# Reading an antibody interface, mutation by mutation

The starting design is an antibody Fv that sits across helices, strands and loops of its target, a DC-UbP/UBTD2 N-terminal domain-containing protein from green plants.

Target sequence: MGCVGSKEKGEPEPRGKRIRKPRPWKQEMPITRAEIKRMREEFWDTAPHYGGKKEIWDALRVAVEADLSMAQTIVESAGIIVSSEDLSCCYDERGAKYDLPNYVLSDPVNLKD

Starting design: VH: EVQLVQSGAEVKKPGSSVKVSCKASGYTSTRYNMHWVRQAPGQGLEWIGEIDSEFGITKYNQKFKDRATLTVDKSTSTAYMELSSLRSEDTAVYYCARNGENQPPYAFAVWGQGTLVTVSS VL: DIQMTQSPSSVSASVGDRVTITCKASQSIDKFLAWYQQKPGKSPKLLIYKASTLQSGVPSRFSDSGSGTDFTLTISSLQPEDFATYFCQQDYTGPVTFGGGTKVEIK

A model of the two together, with the target as the first chain:
Amino acid sequence: MGCVGSKEKGEPEPRGKRIRKPRPWKQEMPITRAEIKRMREEFWDTAPHYGGKKEIWDALRVAVEADLSMAQTIVESAGIIVSSEDLSCCYDERGAKYDLPNYVLSDPVNLKD
Amino acid sequence: EVQLVQSGAEVKKPGSSVKVSCKASGYTSTRYNMHWVRQAPGQGLEWIGEIDSEFGITKYNQKFKDRATLTVDKSTSTAYMELSSLRSEDTAVYYCARNGENQPPYAFAVWGQGTLVTVSS
Amino acid sequence: DIQMTQSPSSVSASVGDRVTITCKASQSIDKFLAWYQQKPGKSPKLLIYKASTLQSGVPSRFSDSGSGTDFTLTISSLQPEDFATYFCQQDYTGPVTFGGGTKVEIK
Repeated sequence: MGCVGSKEKGEPEPRGKRIRKPRPWKQEMPITRAEIKRMREEFWDTAPHYGGKKEIWDALRVAVEADLSMAQTIVESAGIIVSSEDLSCCYDERGAKYDLPNYVLSDPVNLKD
Repeated sequence: EVQLVQSGAEVKKPGSSVKVSCKASGYTSTRYNMHWVRQAPGQGLEWIGEIDSEFGITKYNQKFKDRATLTVDKSTSTAYMELSSLRSEDTAVYYCARNGENQPPYAFAVWGQGTLVTVSS
Repeated sequence: DIQMTQSPSSVSASVGDRVTITCKASQSIDKFLAWYQQKPGKSPKLLIYKASTLQSGVPSRFSDSGSGTDFTLTISSLQPEDFATYFCQQDYTGPVTFGGGTKVEIK
């Protein structure tokens, strides 16, 4: 029996692992908030060069800023397969790999400023 | 400590095949692609291809596509490169390599020690 | 495929000298360039990636300049451990390709 008013055509099941909070990490040499912001901007500007689809990269960028519940919804809706404990290693349905470095996922514990 | 340890040197006849192994340790091998690069004596480096250690998805330099086969054994964290129909110009040192943590995919920060393959009649 | 042309093929230099090595791509590769050092019988060692970012543990005497097609690796004051062969590598488009190398020798 369908849900109330449901027109869903098979909601996608979660693909891959349930997303967890990234593990705490330390930068070898402490960096400033301005430096990590610059590193993140450069990452998002250059990562699509190495492959993958723009819409998947865009979805991942939104997901890393969201809380865990929203991040899970975003990856499921986009057809992203999470193969790591956090969002650090993901795939799309065509097998393209999306690697997100720790500085994209979270602040280091030793951030300056 | 991250290490890539390759199988030993091989001497092969023209027309035969060689299979070089690369055992990974000190990291979660399924999170990184393994790359294969060769170097003929006294010459530069030539990328052969890469394999996704999680799903076994391969990408080859077109030059080698018909002769090279990359595989992984996830249970032993070991990657393999097989090159068939060997010729004398395939004499080279064969390396496995991977990118560094948090680095671009083709910035090869980690290398195996190399495997000399000599093809002679 | 993108061809990477290095020059010179070799250079003789003394400890303390400033050494420059050039790398030219057959088409623009933006800043998608890496440099490697290789000593005889050893695997390559990554020095620089993205045309300007030093690999951890690499001395600050190594630097890169350039973008597009023309790149220069500079060793500002040559040390005894820097005598080696240097290779550039593009990762702008597949397949990744390497320069032919520049051997830095004792004068």

All structures and binding effects here are computed, not measured. Residues are numbered sequentially along each chain, with no antibody numbering scheme.

The heavy chain's CDR-H1 and CDR-H2 loops meet the target's strands at Lys97 and Tyr91, while CDR-H3 reaches target Tyr50, Pro101 and Asn102. The light chain covers a helical patch made of target Glu42, Thr46, His49 and Tyr50. Each candidate is compared with the working design, the best so far.

## 1. Heavy R31T

Problem: Would heavy R31T cost the antibody its grip on the target?

Solution: Yes, its predicted grip loosens sharply. Heavy Arg31, in CDR-H1, makes a backbone hydrogen bond to target Lys97. Threonine has the same backbone but yields no reliable pose, which suggests that the long, charged side chain matters too.

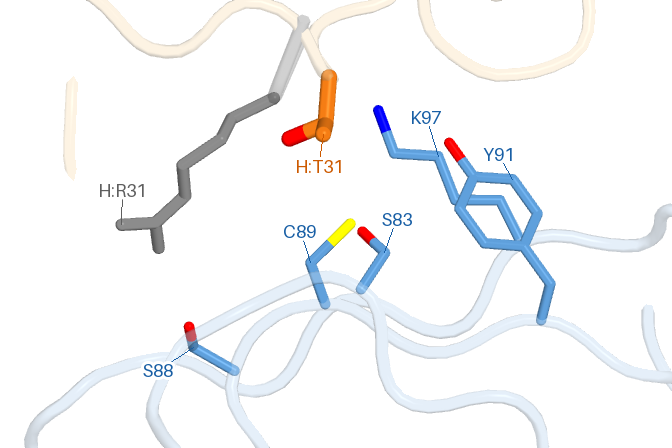
Heavy R31T overlaid on the earlier pose, with the old side chain gray, the new one orange, and target residues including Ser88 and Lys97 blue. Here and below, any dashes link polar atoms that lie close in one sampled model; the text follows the consensus of the predictions, so the two can differ.

## 2. Light Y92I

Problem: Is light Y92I a help, a hindrance, or neither?

Solution: A hindrance to predicted binding. Light Tyr92, in CDR-L3, rests against target His49 and makes a backbone hydrogen bond to it. The pose with isoleucine is uncertain, but a branched side chain may be a poor substitute for a flat ring beside histidine.

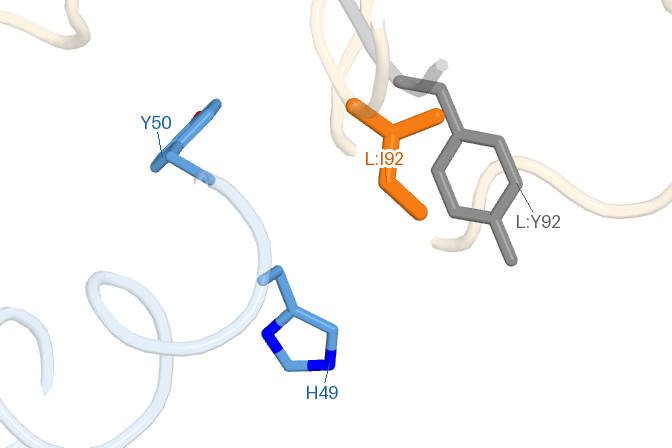
Light Y92I beside target His49 and Tyr50.

## 3. Light Y92T

Problem: Can I order light Y92T without worrying about losing binding?

Solution: No, binding is expected to drop. Threonine keeps a hydroxyl, yet gives no dependable pose to confirm the contacts with target His49. Both replacements branch close to the backbone and lack a ring, so tyrosine's shape probably counts.

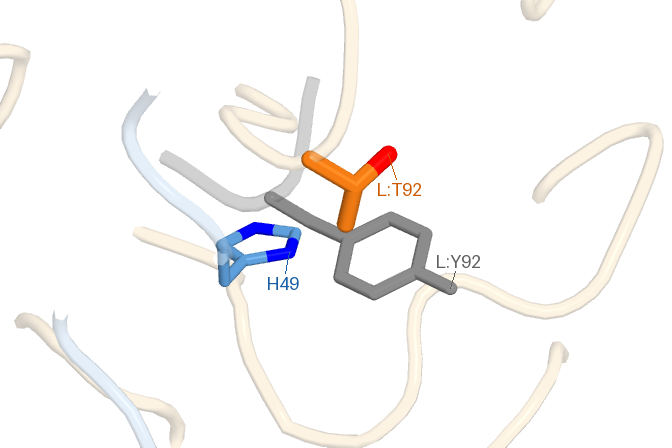
Light Y92T beside target His49.

## 4. Heavy N102S

Problem: What does heavy N102S mean for target engagement?

Solution: Weaker predicted engagement. Heavy Asn102, in CDR-H3, lies against target Pro101 and hydrogen-bonds to both the backbone and side chain of target Asn102. The variant cannot be placed with confidence; serine may be too short to reproduce the amide's bonds.

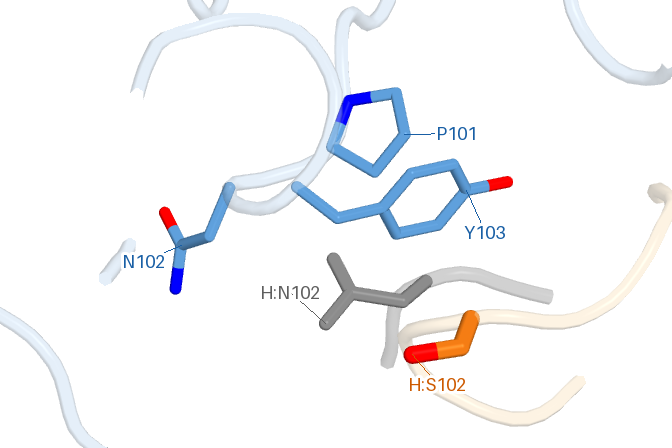
Heavy N102S near target Pro101, Asn102 and Tyr103.

## 5. Heavy M34I

Problem: Should heavy M34I be considered a gain-of-binding mutation?

Solution: Yes, the computed gain is large. Neither methionine nor isoleucine at this CDR-H1 position keeps contact with the target, and light Asp91 loses its backbone hydrogen bond to target His49, so the contacts do not explain the result. This position usually faces inward, where isoleucine might support the loop better. M34I joins the working design.

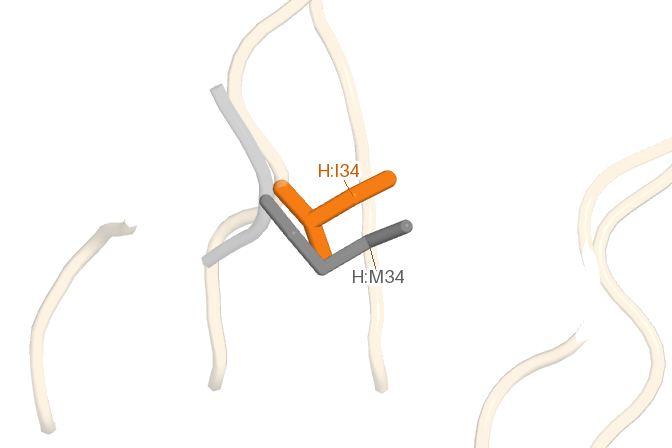
Heavy M34I, with no target residue close enough to draw.

## 6. Heavy F55I

Problem: How does heavy F55I affect recognition of the target?

Solution: Predicted recognition suffers. Isoleucine in CDR-H2 still touches target Tyr91, as phenylalanine does, but the pose shifts. Heavy Asp52 loses its hydrogen bond and packing with that tyrosine, while heavy Arg31 trades target Lys97 for Cys89 and Tyr91. Being hydrophobic is apparently not enough here.

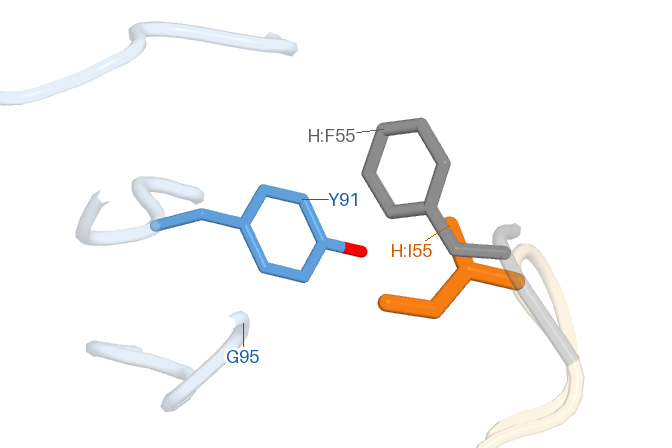
Heavy F55I beside target Tyr91 and Gly95.

## 7. Heavy R31Y

Problem: If the heavy R31Y variant were made, would it lose grip?

Solution: Yes, its modelled grip is far looser. In the working design, heavy Arg31 hydrogen-bonds to target Ser88 as well as Lys97. Tyrosine leaves the pose unresolved, suggesting that bulk cannot replace arginine's flexible reach and charged tip.

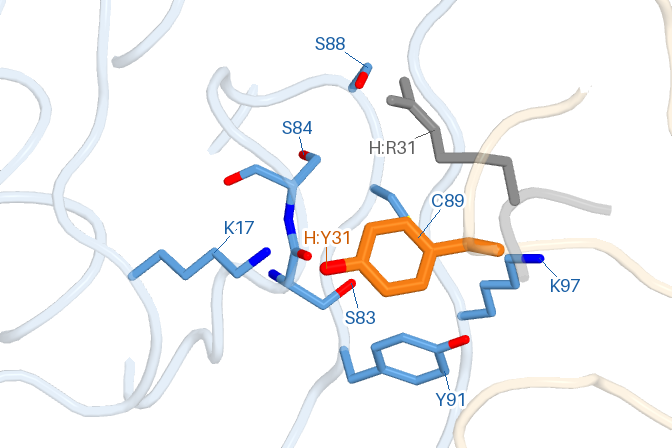
Heavy R31Y overlaid on the earlier pose, near target Ser88, Cys89, Tyr91 and Lys97.

## 8. Heavy R31I and light K31N

Problem: What is the verdict on heavy R31I with light K31N?

Solution: A major hindrance to predicted binding, with no trustworthy pose. Isoleucine's side chain cannot make arginine's hydrogen bond to target Ser88. In CDR-L1, neutral asparagine cannot make lysine's salt bridge to target Glu42. Either loss could contribute, and this pairing does not separate them.

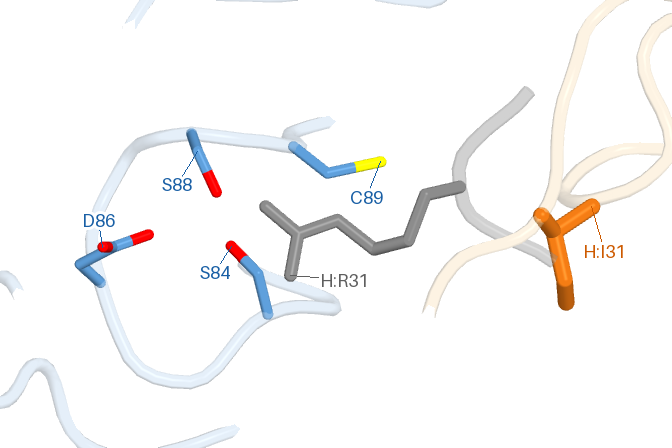
Heavy R31I overlaid on the earlier pose, near target Ser84, Asp86, Ser88 and Cys89.

## 9. Heavy D52V and light Y92A

Problem: Can I order heavy D52V with light Y92A and expect to keep binding?

Solution: No, predicted binding falls steeply, and no clear pose emerges. Valine in CDR-H2 lacks aspartate's ability to accept a side-chain hydrogen bond from target Tyr91, while alanine removes the ring that meets target His49. Each mutation's share of the damage is unknown.

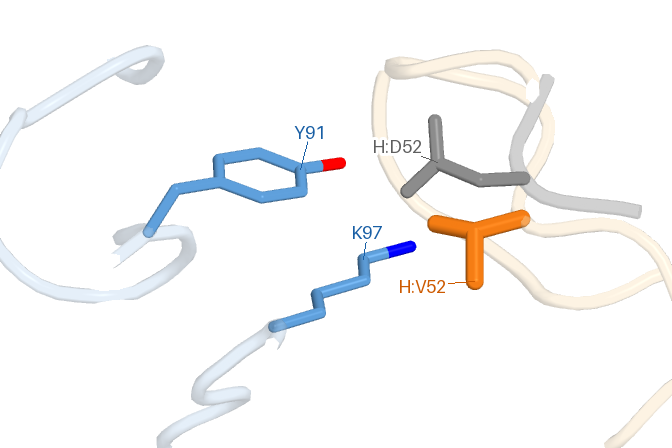
Heavy D52V overlaid on the earlier pose, near target Tyr91 and Lys97.

## 10. Heavy N102Y

Problem: What consequence does heavy N102Y have for engagement?

Solution: Much weaker computed engagement. Asparagine holds target Pro101, Asn102 and Tyr103, whereas tyrosine finds no lasting contact and the antibody adopts a different pose. The ring is probably too large for this spot.

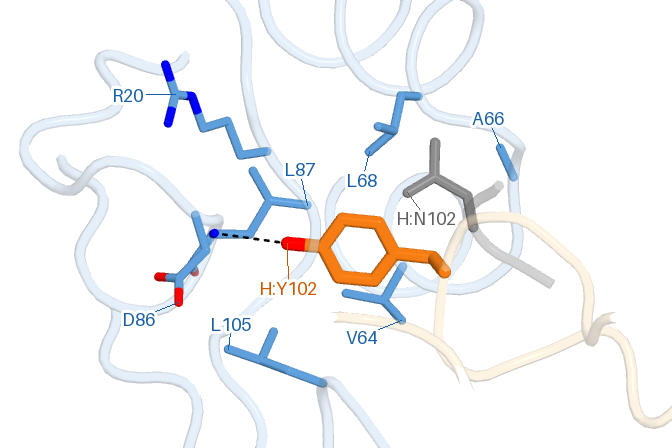
Heavy N102Y with the old binder overlaid on the new pose, near target Arg20, Val64, Leu68 and Leu87.

## 11. Light G94P

Problem: Does light G94P count as a gain-of-binding mutation?

Solution: Yes, it is predicted to gain binding. Neither residue at this CDR-L3 position touches the target consistently, and light Asp91 loses its hydrogen bond and packing with target Tyr50, so the contacts offer no explanation. Replacing flexible glycine with proline may stiffen the loop in a useful shape. G94P is carried forward with heavy M34I.

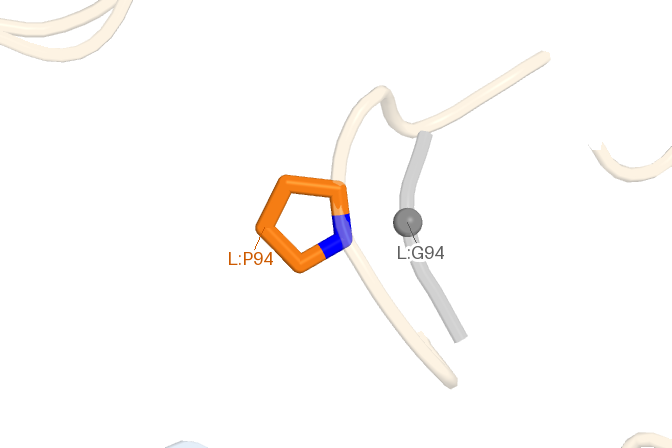
Light G94P, with no target residue near enough to show.

## 12. Light D91Y

Problem: Would light D91Y loosen the antibody's grip?

Solution: Yes, by a wide predicted margin. Light Asp91, in CDR-L3, now only grazes target Tyr50. Tyrosine gains a backbone hydrogen bond to it, but the pose shifts. Making room for the ring may cost more than that bond returns.

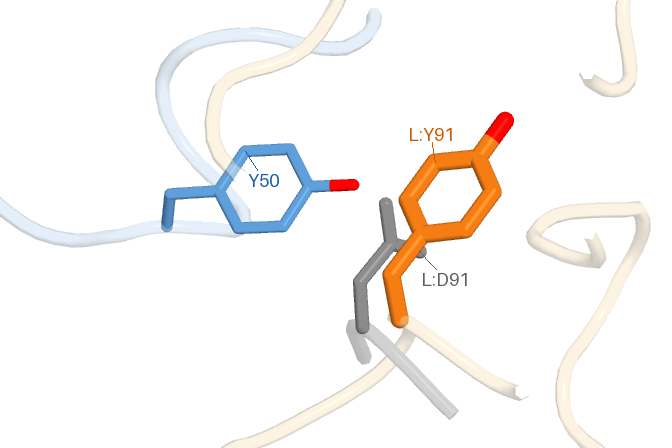
Light D91Y beside target Tyr50.

## 13. Heavy N102S in a new background

Problem: Does heavy N102S help or hinder the current working design?

Solution: It greatly hinders predicted binding. Asparagine's contacts with target Pro101 and Asn102 give way to faint brushes with Met39 and Tyr103. As the pose shifts, heavy Asn33 loses target Lys97 and heavy Asp52 loses target Tyr91. New packing between light Lys50 and target Glu42 evidently does not compensate.

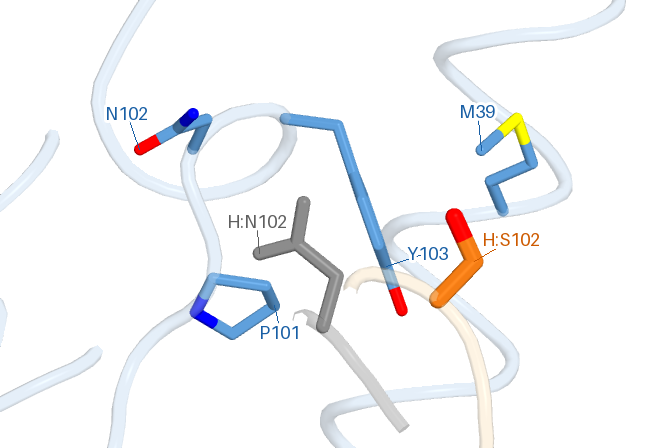
Heavy N102S near target Met39, Pro101, Asn102 and Tyr103.

## 14. Heavy N102I

Problem: Can I order heavy N102I without sacrificing binding?

Solution: No, a large drop is expected. Isoleucine is near asparagine's size but has no amide, and settles against target Met39 and Tyr103 in a shifted pose. Light Lys50 again gains packing with target Glu42, but heavy Arg31, Asn33 and Asp52 lose hydrogen bonds to the target's strands. The amide seems to keep the wider interface aligned.

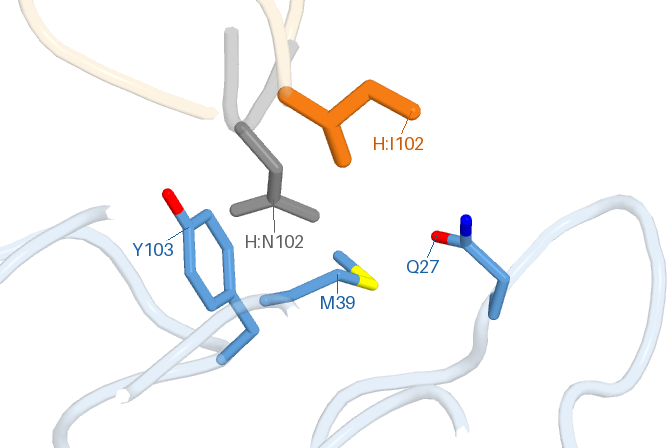
Heavy N102I with the old binder overlaid on the new pose, near target Gln27, Met39 and Tyr103.

## 15. Heavy F55L and I57H

Problem: What do heavy F55L and I57H together do to engagement?

Solution: Predicted engagement strengthens. In CDR-H2, leucine keeps phenylalanine's contact with target Tyr91 and exchanges Ser83 for Gly95. Heavy Ile57 packs against that glycine, whereas its histidine replacement only skims target Arg94 and Gly95. Leucine may fit this strand and loop well, but neither mutation can be credited alone. Both enter the working design.

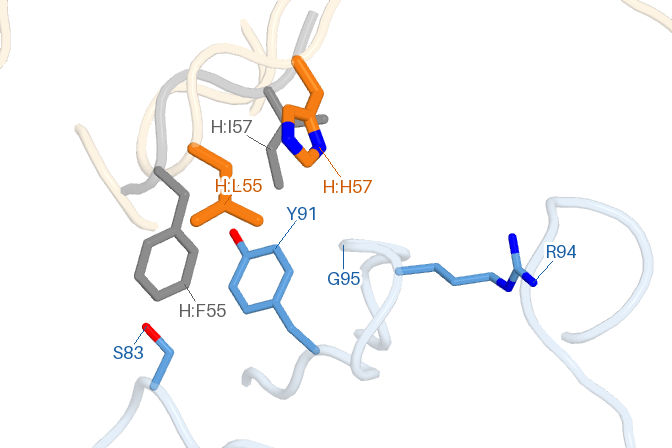
Heavy F55L and I57H near target Ser83, Tyr91, Arg94 and Gly95.

## 16. Light F32V

Problem: How well does the antibody recognise its target with light F32V?

Solution: Computed recognition suffers badly. Light Phe32, in CDR-L1, spans target Thr46, His49 and Tyr50. Valine gives no convincing pose and is probably too small to cover this helical surface.

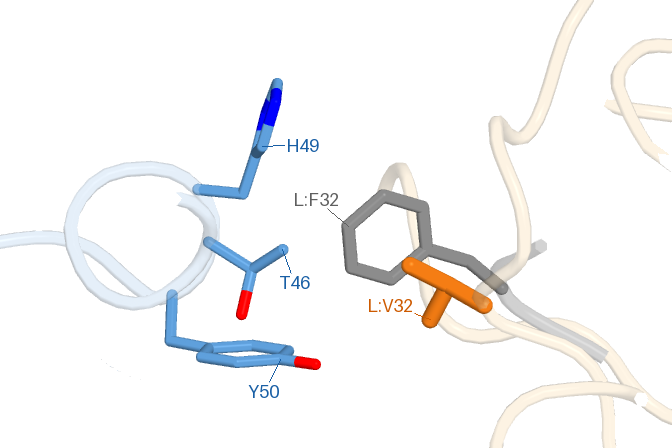
Light F32V beside target Thr46, His49 and Tyr50.

## What this target wants

The best design carries heavy M34I, F55L and I57H with light G94P. Its predicted binding is far better than the start's, and its interface is modelled with confidence.

Final design: VH: EVQLVQSGAEVKKPGSSVKVSCKASGYTSTRYNIHWVRQAPGQGLEWIGEIDSELGHTKYNQKFKDRATLTVDKSTSTAYMELSSLRSEDTAVYYCARNGENQPPYAFAVWGQGTLVTVSS VL: DIQMTQSPSSVSASVGDRVTITCKASQSIDKFLAWYQQKPGKSPKLLIYKASTLQSGVPSRFSDSGSGTDFTLTISSLQPEDFATYFCQQDYTPPVTFGGGTKVEIK

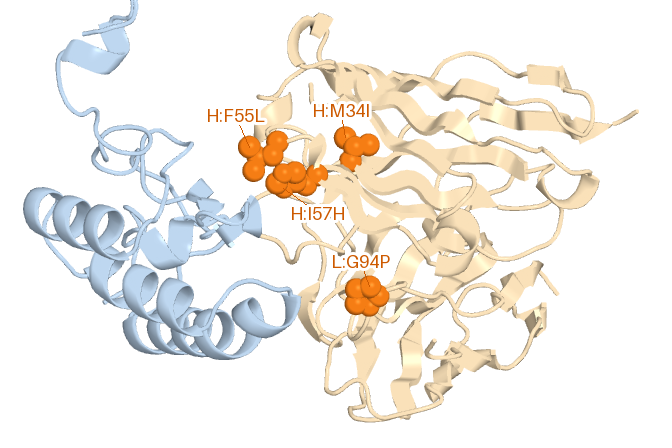
The final complex, with the target pale blue, the binder pale orange and side chains that differ from the start as orange spheres.

Around the target's strands, the predictions favor polar contacts beside hydrophobic packing. Long, charged heavy Arg31 reaches target Ser88, Cys89 and Lys97, and heavy Asn33 also bonds to that lysine. Heavy Asp52, Glu54 and Leu55 gather around target Tyr91. At target Pro101 and Asn102, the preferred partner is the compact amide of heavy Asn102.

On the helical patch, they favor aromatic rings at light Phe32 and Tyr92. Heavy Pro104, Pro105 and Tyr106 surround target Tyr50, along with light Asp91, whose contacts return in the final design. Light Lys31 and Lys50 supply positive charge opposite target Glu42, though neither is tested alone.

The predictions argue against replacing heavy Arg31 or Asn102, shrinking the light-chain rings, putting isoleucine at heavy position 55 or crowding light position 91 with tyrosine. They also reward heavy Ile34 and light Pro94, which make no steady target contact and may help by shaping the loops that do.